# Designing a nanobody against a SnoaL-like protein

The target was a SnoaL-like domain-containing protein from Streptosporangiales.

Target sequence: MKEHMMSREVAKEPRDLSRLFFERVNAGDVGGVVELFEPDAVSRFPDGTLAVGHDQLRAAFEELVASGVEFSAVDDRPSLVNGDLAMTSRHLPIGDVPVEVARRQADGSWRWVLDWANVLTS

Starting nanobody, numbered sequentially along the chain: QVQLVESGGGLVQPGGSLRLSCVDSRSSSRFYSRNWYRQAPGKERELVAALLPDGSTNYADSVKGRFTISRDNAKNTVYLQMRDLKPEDTAVYYCNLLVSYRGPVEPWGQGTQVTVSS

The two are predicted to dock like this:
Amino acid sequence: MKEHMMSREVAKEPRDLSRLFFERVNAGDVGGVVELFEPDAVSRFPDGTLAVGHDQLRAAFEELVASGVEFSAVDDRPSLVNGDLAMTSRHLPIGDVPVEVARRQADGSWRWVLDWANVLTS
Amino acid sequence: QVQLVESGGGLVQPGGSLRLSCVDSRSSSRFYSRNWYRQAPGKERELVAALLPDGSTNYADSVKGRFTISRDNAKNTVYLQMRDLKPEDTAVYYCNLLVSYRGPVEPWGQGTQVTVSS
């Protein structure tokens, strides 16, 4: 396969991560969703279960894509940025408070490193 | 495209009970909250009850102690048990799945009418 013919957009800013996540889930592109995370990123999903690293993230996002979800909203909430780290949070209408941390990569792109779906649950 | 179908509405006297149902064909519970909203004429849609993916529940203050949200996993059905109904509960009730992970919004269904006659 010619890798250069199939390259994906990278997140040039922290806020691109949510947009790319939505687009890639909607397209069924699980590999592209996983690429938004660092290889050893940690996610805590809404049900409290963890995924550590790309293999576990892939399995979880295969489930999400298989559910038939289609995202229609663009997340444009600003991040709190200091150097190579960015943190995003918001209060969702159902009461959840997600917190996400992204890190700037050597090529200038951004990837998620920590992802806590709802910090109000243990 | 998966579609939510609400049912169980109707006309009831004050103090009565109804149980609303919503068939939810999605199998994954890891990412989804299951919610009931309502919209009275001339008012904005408001959250009534949520069943979070970790099994916890959240209720609007106006319905606490009277309404109960639950899910039957075998039937893929979410319920809203409404007791001690009041005229102010009159509204169209909507079921909704929300991926609480990133906050997306699923399309709304047509809803089910609840009318509490005074």

All structures and binding effects described here were predicted by computation, not measured.

## The CDR1 and CDR3 loops

The first design made two mutations in the nanobody, R30I in CDR1 and S100R in CDR3. R30 had rested against the target's F45 and D47 and formed a salt bridge with E63, while S100 had hydrogen-bonded to the target's D96.

Together they were expected to help binding, and this design became the incumbent, the best so far. I30 gave up the salt bridge but kept the other contacts, including a backbone hydrogen bond to D47, and added the target's A60. R100 formed a salt bridge with D96 and lay against the target's P46 and I94. Both fits made chemical sense, though we could not divide the credit.

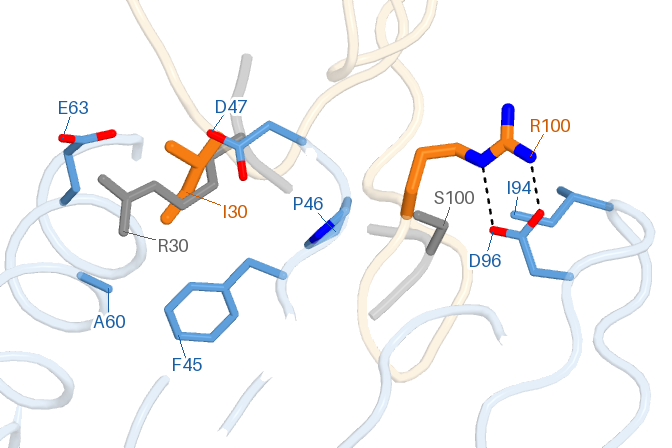
R30I and S100R near target F45, D47, A60 and D96, with old side chains gray, new ones orange and target residues blue. Dashes in these pictures mark polar contacts in a single prediction; some don't hold up in repeat predictions, and the text doesn't count them.

On that background came V99L and G103L, both in CDR3. V99 had touched the target's F71, and G103 had only grazed F71 and L92.

This pair was also expected to help, so it was carried forward in a new incumbent. L99 stayed on F71, while L103 reached the target's F22, A73 and D75. The likely gain came from covering surface that glycine, with no side chain, had left open.

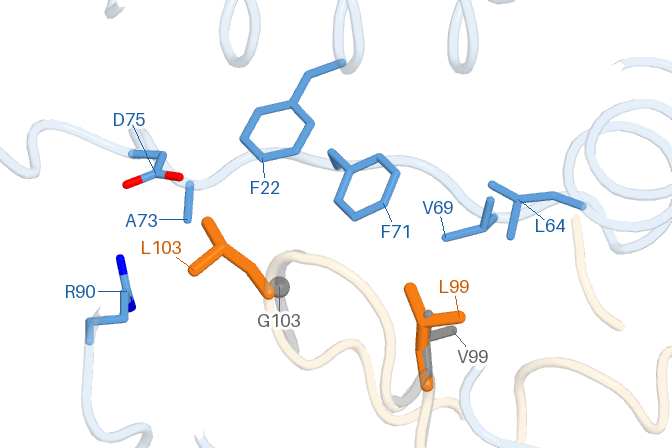
V99L and G103L among target F22, F71, A73 and D75.

## The middle of CDR3 and its CDR1 partners

Next was Y101L alone. The nanobody's Y101 had sat among the target's F21, F45, P46, F61, D115 and A117, with a hydrogen bond to D115.

The mutation was expected to hurt binding badly, and the incumbent stayed. Leucine touched only F21, and the neighboring R102 and L103 lost contacts too. Being hydrophobic was apparently not enough in a pocket that suited a long aromatic side chain with a polar tip.

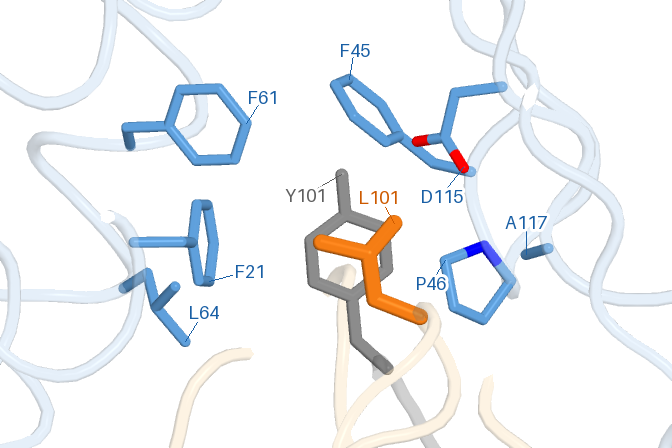
Y101L with target F21, F45, F61 and D115.

The fourth design combined R26Y in CDR1 with R102I in CDR3. R26 had leaned on the target's S67. R102 had run past the target's F21, F22 and W112 and made salt bridges to E100 and D115.

Here too the mutations were expected to hurt a great deal. The nanobody shifted, with Y26 on the target's S67 and V69, and I102 on F22, F71 and A73. Both salt bridges were gone. Losing that charge pairing seemed the likeliest cause, although the two mutations were not separated.

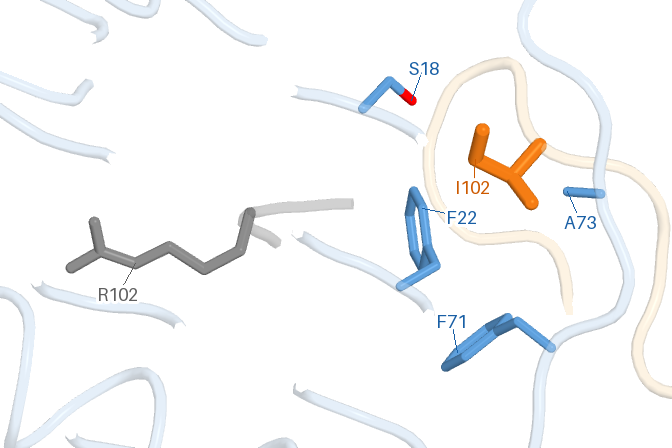
R102I near target F22, F71 and A73, with the old binder laid onto the new pose.

Y101R and P104A followed, both in CDR3. The tyrosine had occupied its aromatic pocket beside the target's D115, and the proline had touched the target's I94.

The pair was expected to hurt severely, and no reliable placement of the nanobody emerged. Arginine could in principle pair with D115, but it would also bring a charge among the target's phenylalanines. Losing the tyrosine was a plausible cause, as with leucine, and removing proline may also have loosened the loop.

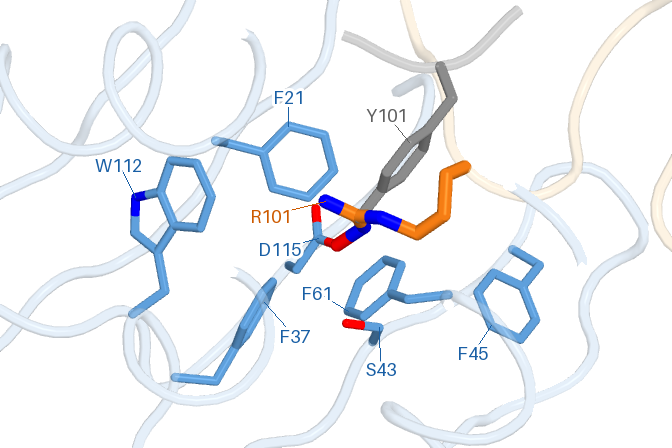
Y101R with target F21, F45, F61 and D115.

## CDR1 and the approach to CDR3

We then come to R26L with F31I, both in CDR1. R26 had contacted the target's S67, while F31 had nestled among the target's F45, P46, A60 and L64.

This combination was expected to hurt heavily. The complex was too uncertain for new contacts to be read. Isoleucine may have been a poor substitute for a broad, flat ring, but R26L could also have contributed.

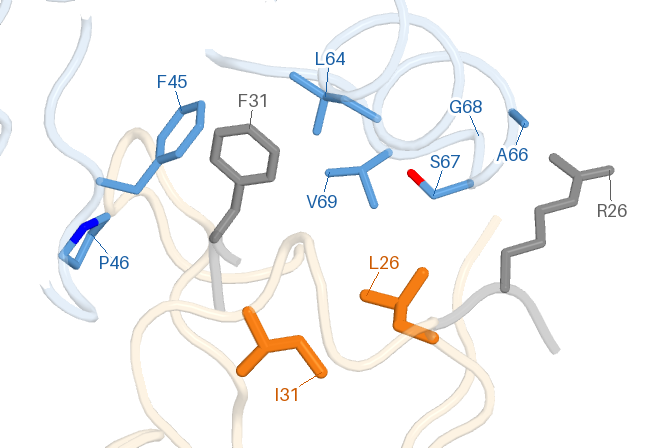
F31I and R26L near target F45, P46, L64 and S67.

Design seven put tyrosines into CDR3 through L99Y and R100Y. L99 had rested on the target's F71, and R100 had touched the target's P46 and paired with D96.

The two were expected to hurt by a wide margin. Y99 reached the target's F21 and F22 as well as F71, while Y100 met P98 and A117 and hydrogen-bonded to D115. But the D96 salt bridge vanished, the nanobody moved, and CDR1 lost its hold at several points. The new contacts apparently did not repay the disruption of the old ones.

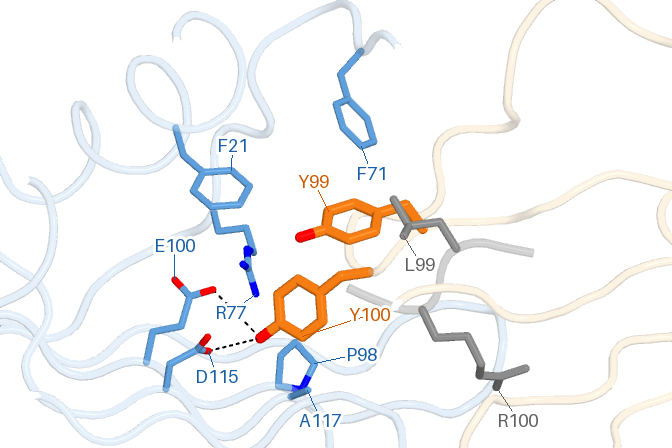
L99Y and R100Y with target F21, F71, P98 and D115.

Back in CDR1, Y32R stood alone. The tyrosine had lain against the target's S67 and hydrogen-bonded to it.

Arginine was expected to hurt markedly, and it left the binding geometry unresolved. Since arginine can donate hydrogen bonds too, the trouble may have been the missing ring or the added charge.

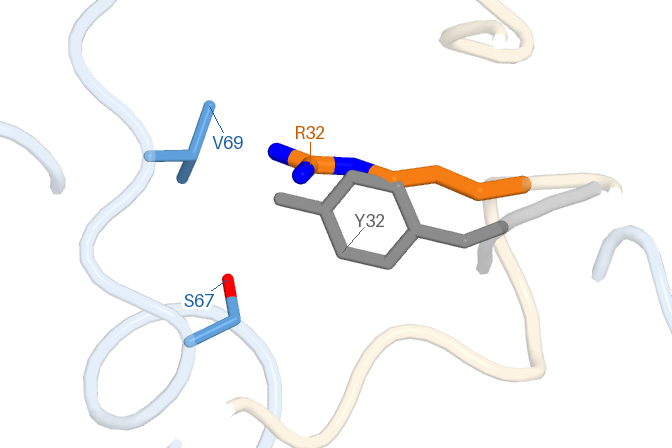
Y32R beside target S67 and V69, with the variant laid onto the earlier design's pose.

F31V was another single mutation, replacing the CDR1 ring that sat against the target's F45, P46, A60 and L64.

By itself it was expected to hurt greatly, and again no dependable complex was obtained. Valine was probably too small to span this hydrophobic patch between a strand and a helix of the target. That made F31I a stronger suspect in the earlier pair.

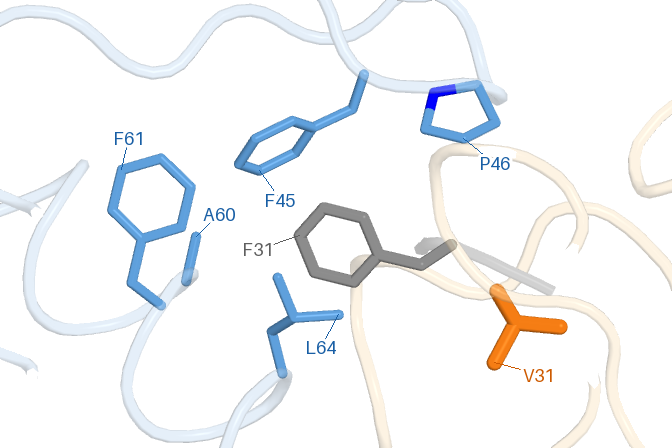
F31V among target F45, P46, A60, F61 and L64.

## The flanks of the aromatic pocket

The tenth design paired R100N with L103Y in CDR3. R100 had contacted the target's P46 and D96, and L103 had covered the target's F22, A73 and D75.

These mutations were expected to hurt substantially. N100 touched the target's P46 and I94 but could not form the salt bridge. Y103 left the leucine's patch and lay against the target's R90. Either loss could have accounted for the result.

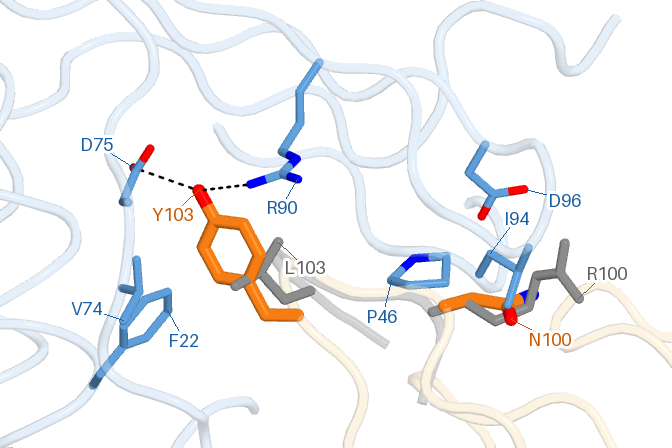
R100N and L103Y near target F22, D75, R90 and D96.

Then came I30L in CDR1. Isoleucine had touched the target's F45, D47, A60 and E63, with its backbone hydrogen-bonded to that of D47.

The swap was expected to make little difference, and the incumbent kept I30. Leucine held on to the backbone bond and A60 but lost the other contacts. The position seemed tolerant, perhaps because a backbone bond depends little on the side chain.

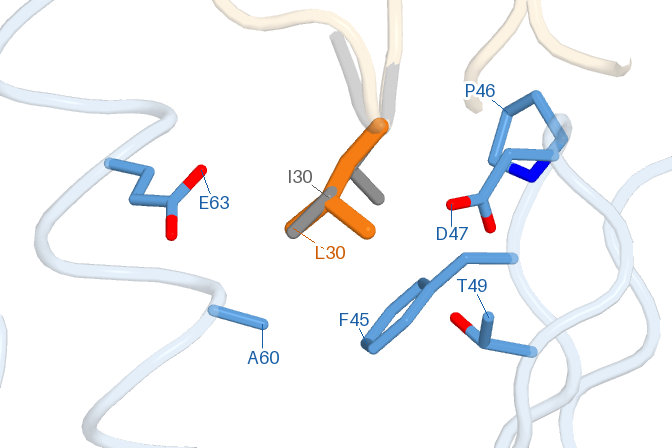
I30L with target F45, D47, A60 and E63.

Y32N and R100Y were tried together next. In CDR1, Y32 had packed against and hydrogen-bonded to the target's S67. In CDR3, R100 had touched the target's P46 and paired with D96.

The design was expected to hurt binding sharply, and it yielded no trustworthy pose. It removed both a ring and a salt bridge, so neither mutation could take the blame alone.

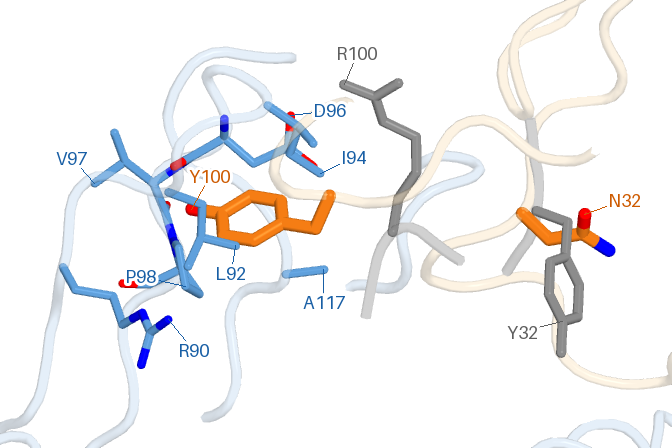
The Y32N and R100Y variant laid onto the earlier design's pose, with target I94, D96, P98 and A117.

## The CDR1 rings and the CDR3 tip

Design thirteen brought F31L in CDR1 and P104M in CDR3. F31 had sat on the target's F45, P46, A60 and L64, and P104 on the target's I94.

Once more the mutations were expected to hurt considerably, with the nanobody's position left in doubt. Isoleucine, valine and now leucine had each appeared at position 31 in a design that fared poorly, suggesting a need for the ring. The proline's role stayed unclear, because it was never changed alone.

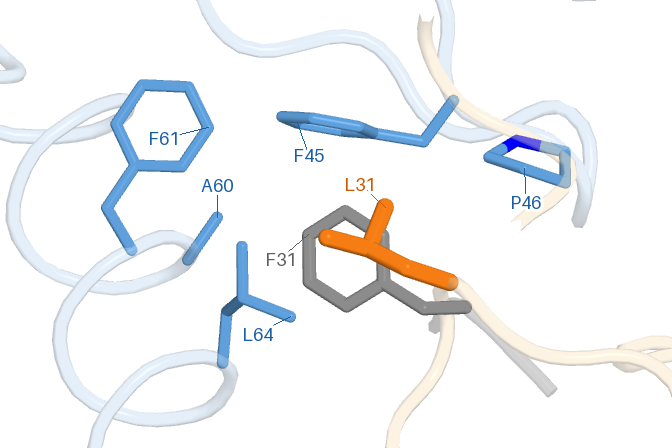
F31L among target F45, P46, A60, F61 and L64.

The following mutation was Y32F in CDR1. It removed only the hydroxyl from the tyrosine that had leaned on the target's S67 and hydrogen-bonded to it.

This was expected to help, and the design took over as incumbent. F32 kept S67 and also touched the target's V69. The hydrogen bond was apparently dispensable, and a plain ring may have suited the neighboring valine better. That reading also fitted the arginine and asparagine variants, which offered polar groups but no ring.

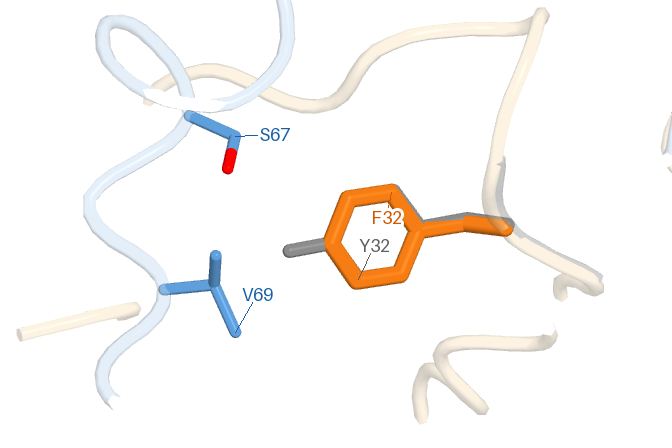
Y32F beside target S67 and V69.

On the new incumbent, R100Y was tested alone. The CDR3 arginine had still touched the target's P46 and formed its salt bridge with D96.

Even without a second mutation, it was expected to hurt badly. Y100 contacted the target's P46 and A117 and hydrogen-bonded to D115, but the nanobody shifted, pulling its F31 off P46 and its F32 off S67. Together with the asparagine variant, this suggested that position 100 was best spent on a positive charge facing D96.

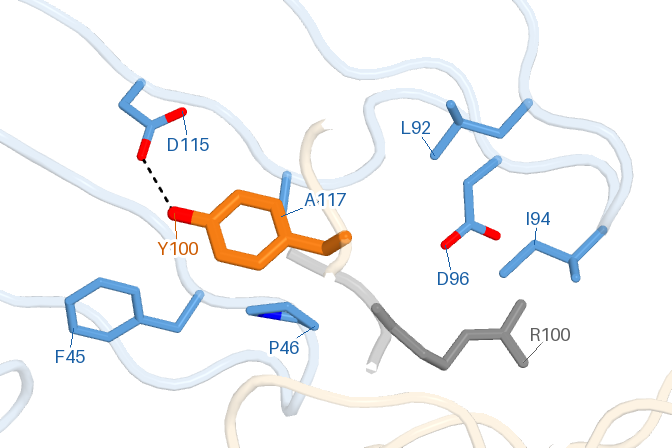
R100Y with target P46, D96, D115 and A117.

L103G then restored the original glycine in CDR3, removing the side chain that had covered the target's F22, A73 and D75.

The reversal was expected to hurt a great deal. Glycine again merely brushed the target's F71 and L92, and the nanobody's R26, I30 and R102 lost contacts as well. This isolated the value of L103 and suggested that it had driven much of the second design's gain.

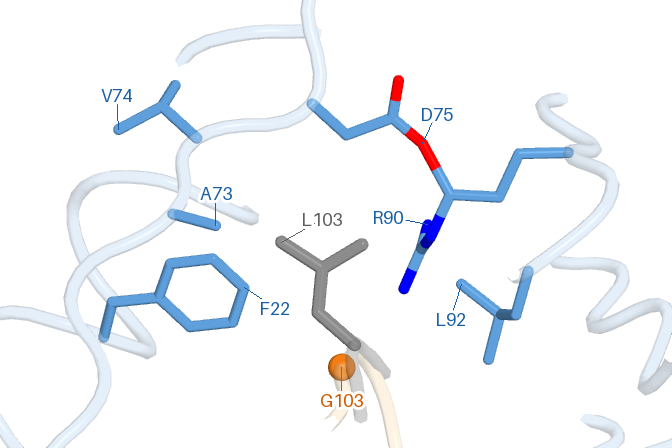
L103G near target F22, A73, D75 and L92.

Returning to CDR1, the next design combined R26Y with F32V. In this incumbent, R26 had touched the target's A66, and F32 the target's S67 and V69.

The pair was expected to hurt, plainly though less severely, and the incumbent stayed. Y26 lay on S67 and V69, while V32 made no lasting contact with the target. Valine was probably too short, and the new tyrosine may have partly stood in for the lost ring, though neither mutation was tested alone.

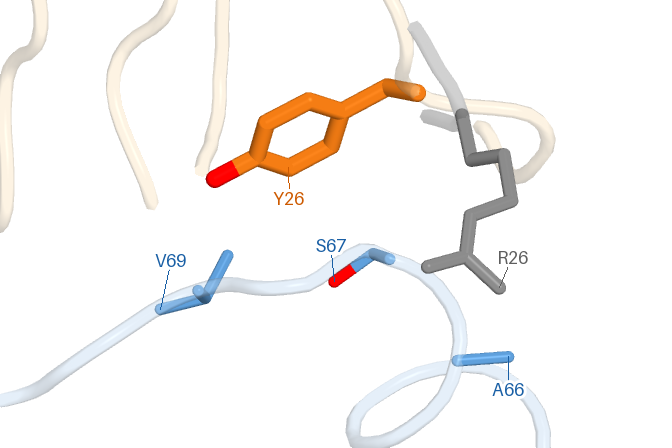
R26Y with target A66, S67 and V69.

## The whole interface

The best design overall was the fourteenth, carrying R30I, Y32F, V99L, S100R and G103L. It was expected to bind far better than the starting nanobody, and its interface was modelled with confidence.

Final sequence: QVQLVESGGGLVQPGGSLRLSCVDSRSSSIFFSRNWYRQAPGKERELVAALLPDGSTNYADSVKGRFTISRDNAKNTVYLQMRDLKPEDTAVYYCNLLLRYRLPVEPWGQGTQVTVSS

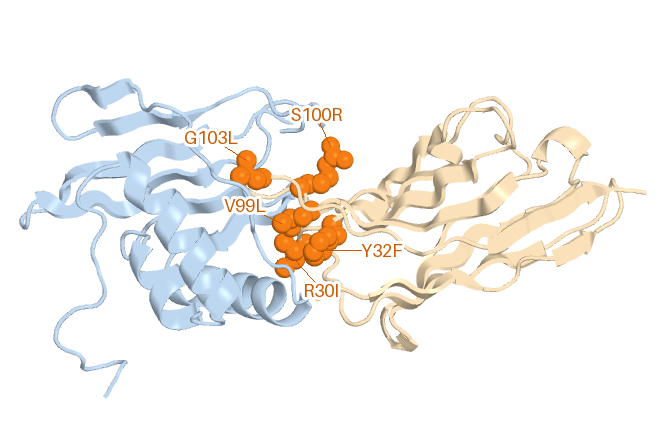
The final complex, with the target pale blue, the nanobody pale orange and the side chains that differ from the start as orange spheres.

So what did this target want? The predictions favored three aromatic side chains on the nanobody. Y101 filled the pocket lined by the target's F21, F45 and F61 and hydrogen-bonded to D115. F31 covered the adjoining patch around F45, A60 and L64, and F32 lay on S67 and V69, where a ring without a hydroxyl did best.

They also favored two arginines in CDR3, with R100 facing the target's D96 and R102 reaching the target's E100 and D115, although R102 was only changed alongside another mutation. Leucine at nanobody position 103 was preferred for covering the target's F22, A73 and D75. Position 30 accepted isoleucine or leucine, while the individual contributions of R26, L99 and P104 remained unsettled.

The predictions argued against replacing those rings with aliphatic or polar side chains, removing the charges that met the target's acidic residues, or leaving position 103 empty. They also discouraged tyrosine at position 100, where new contacts came at the cost of a salt bridge and the established pose.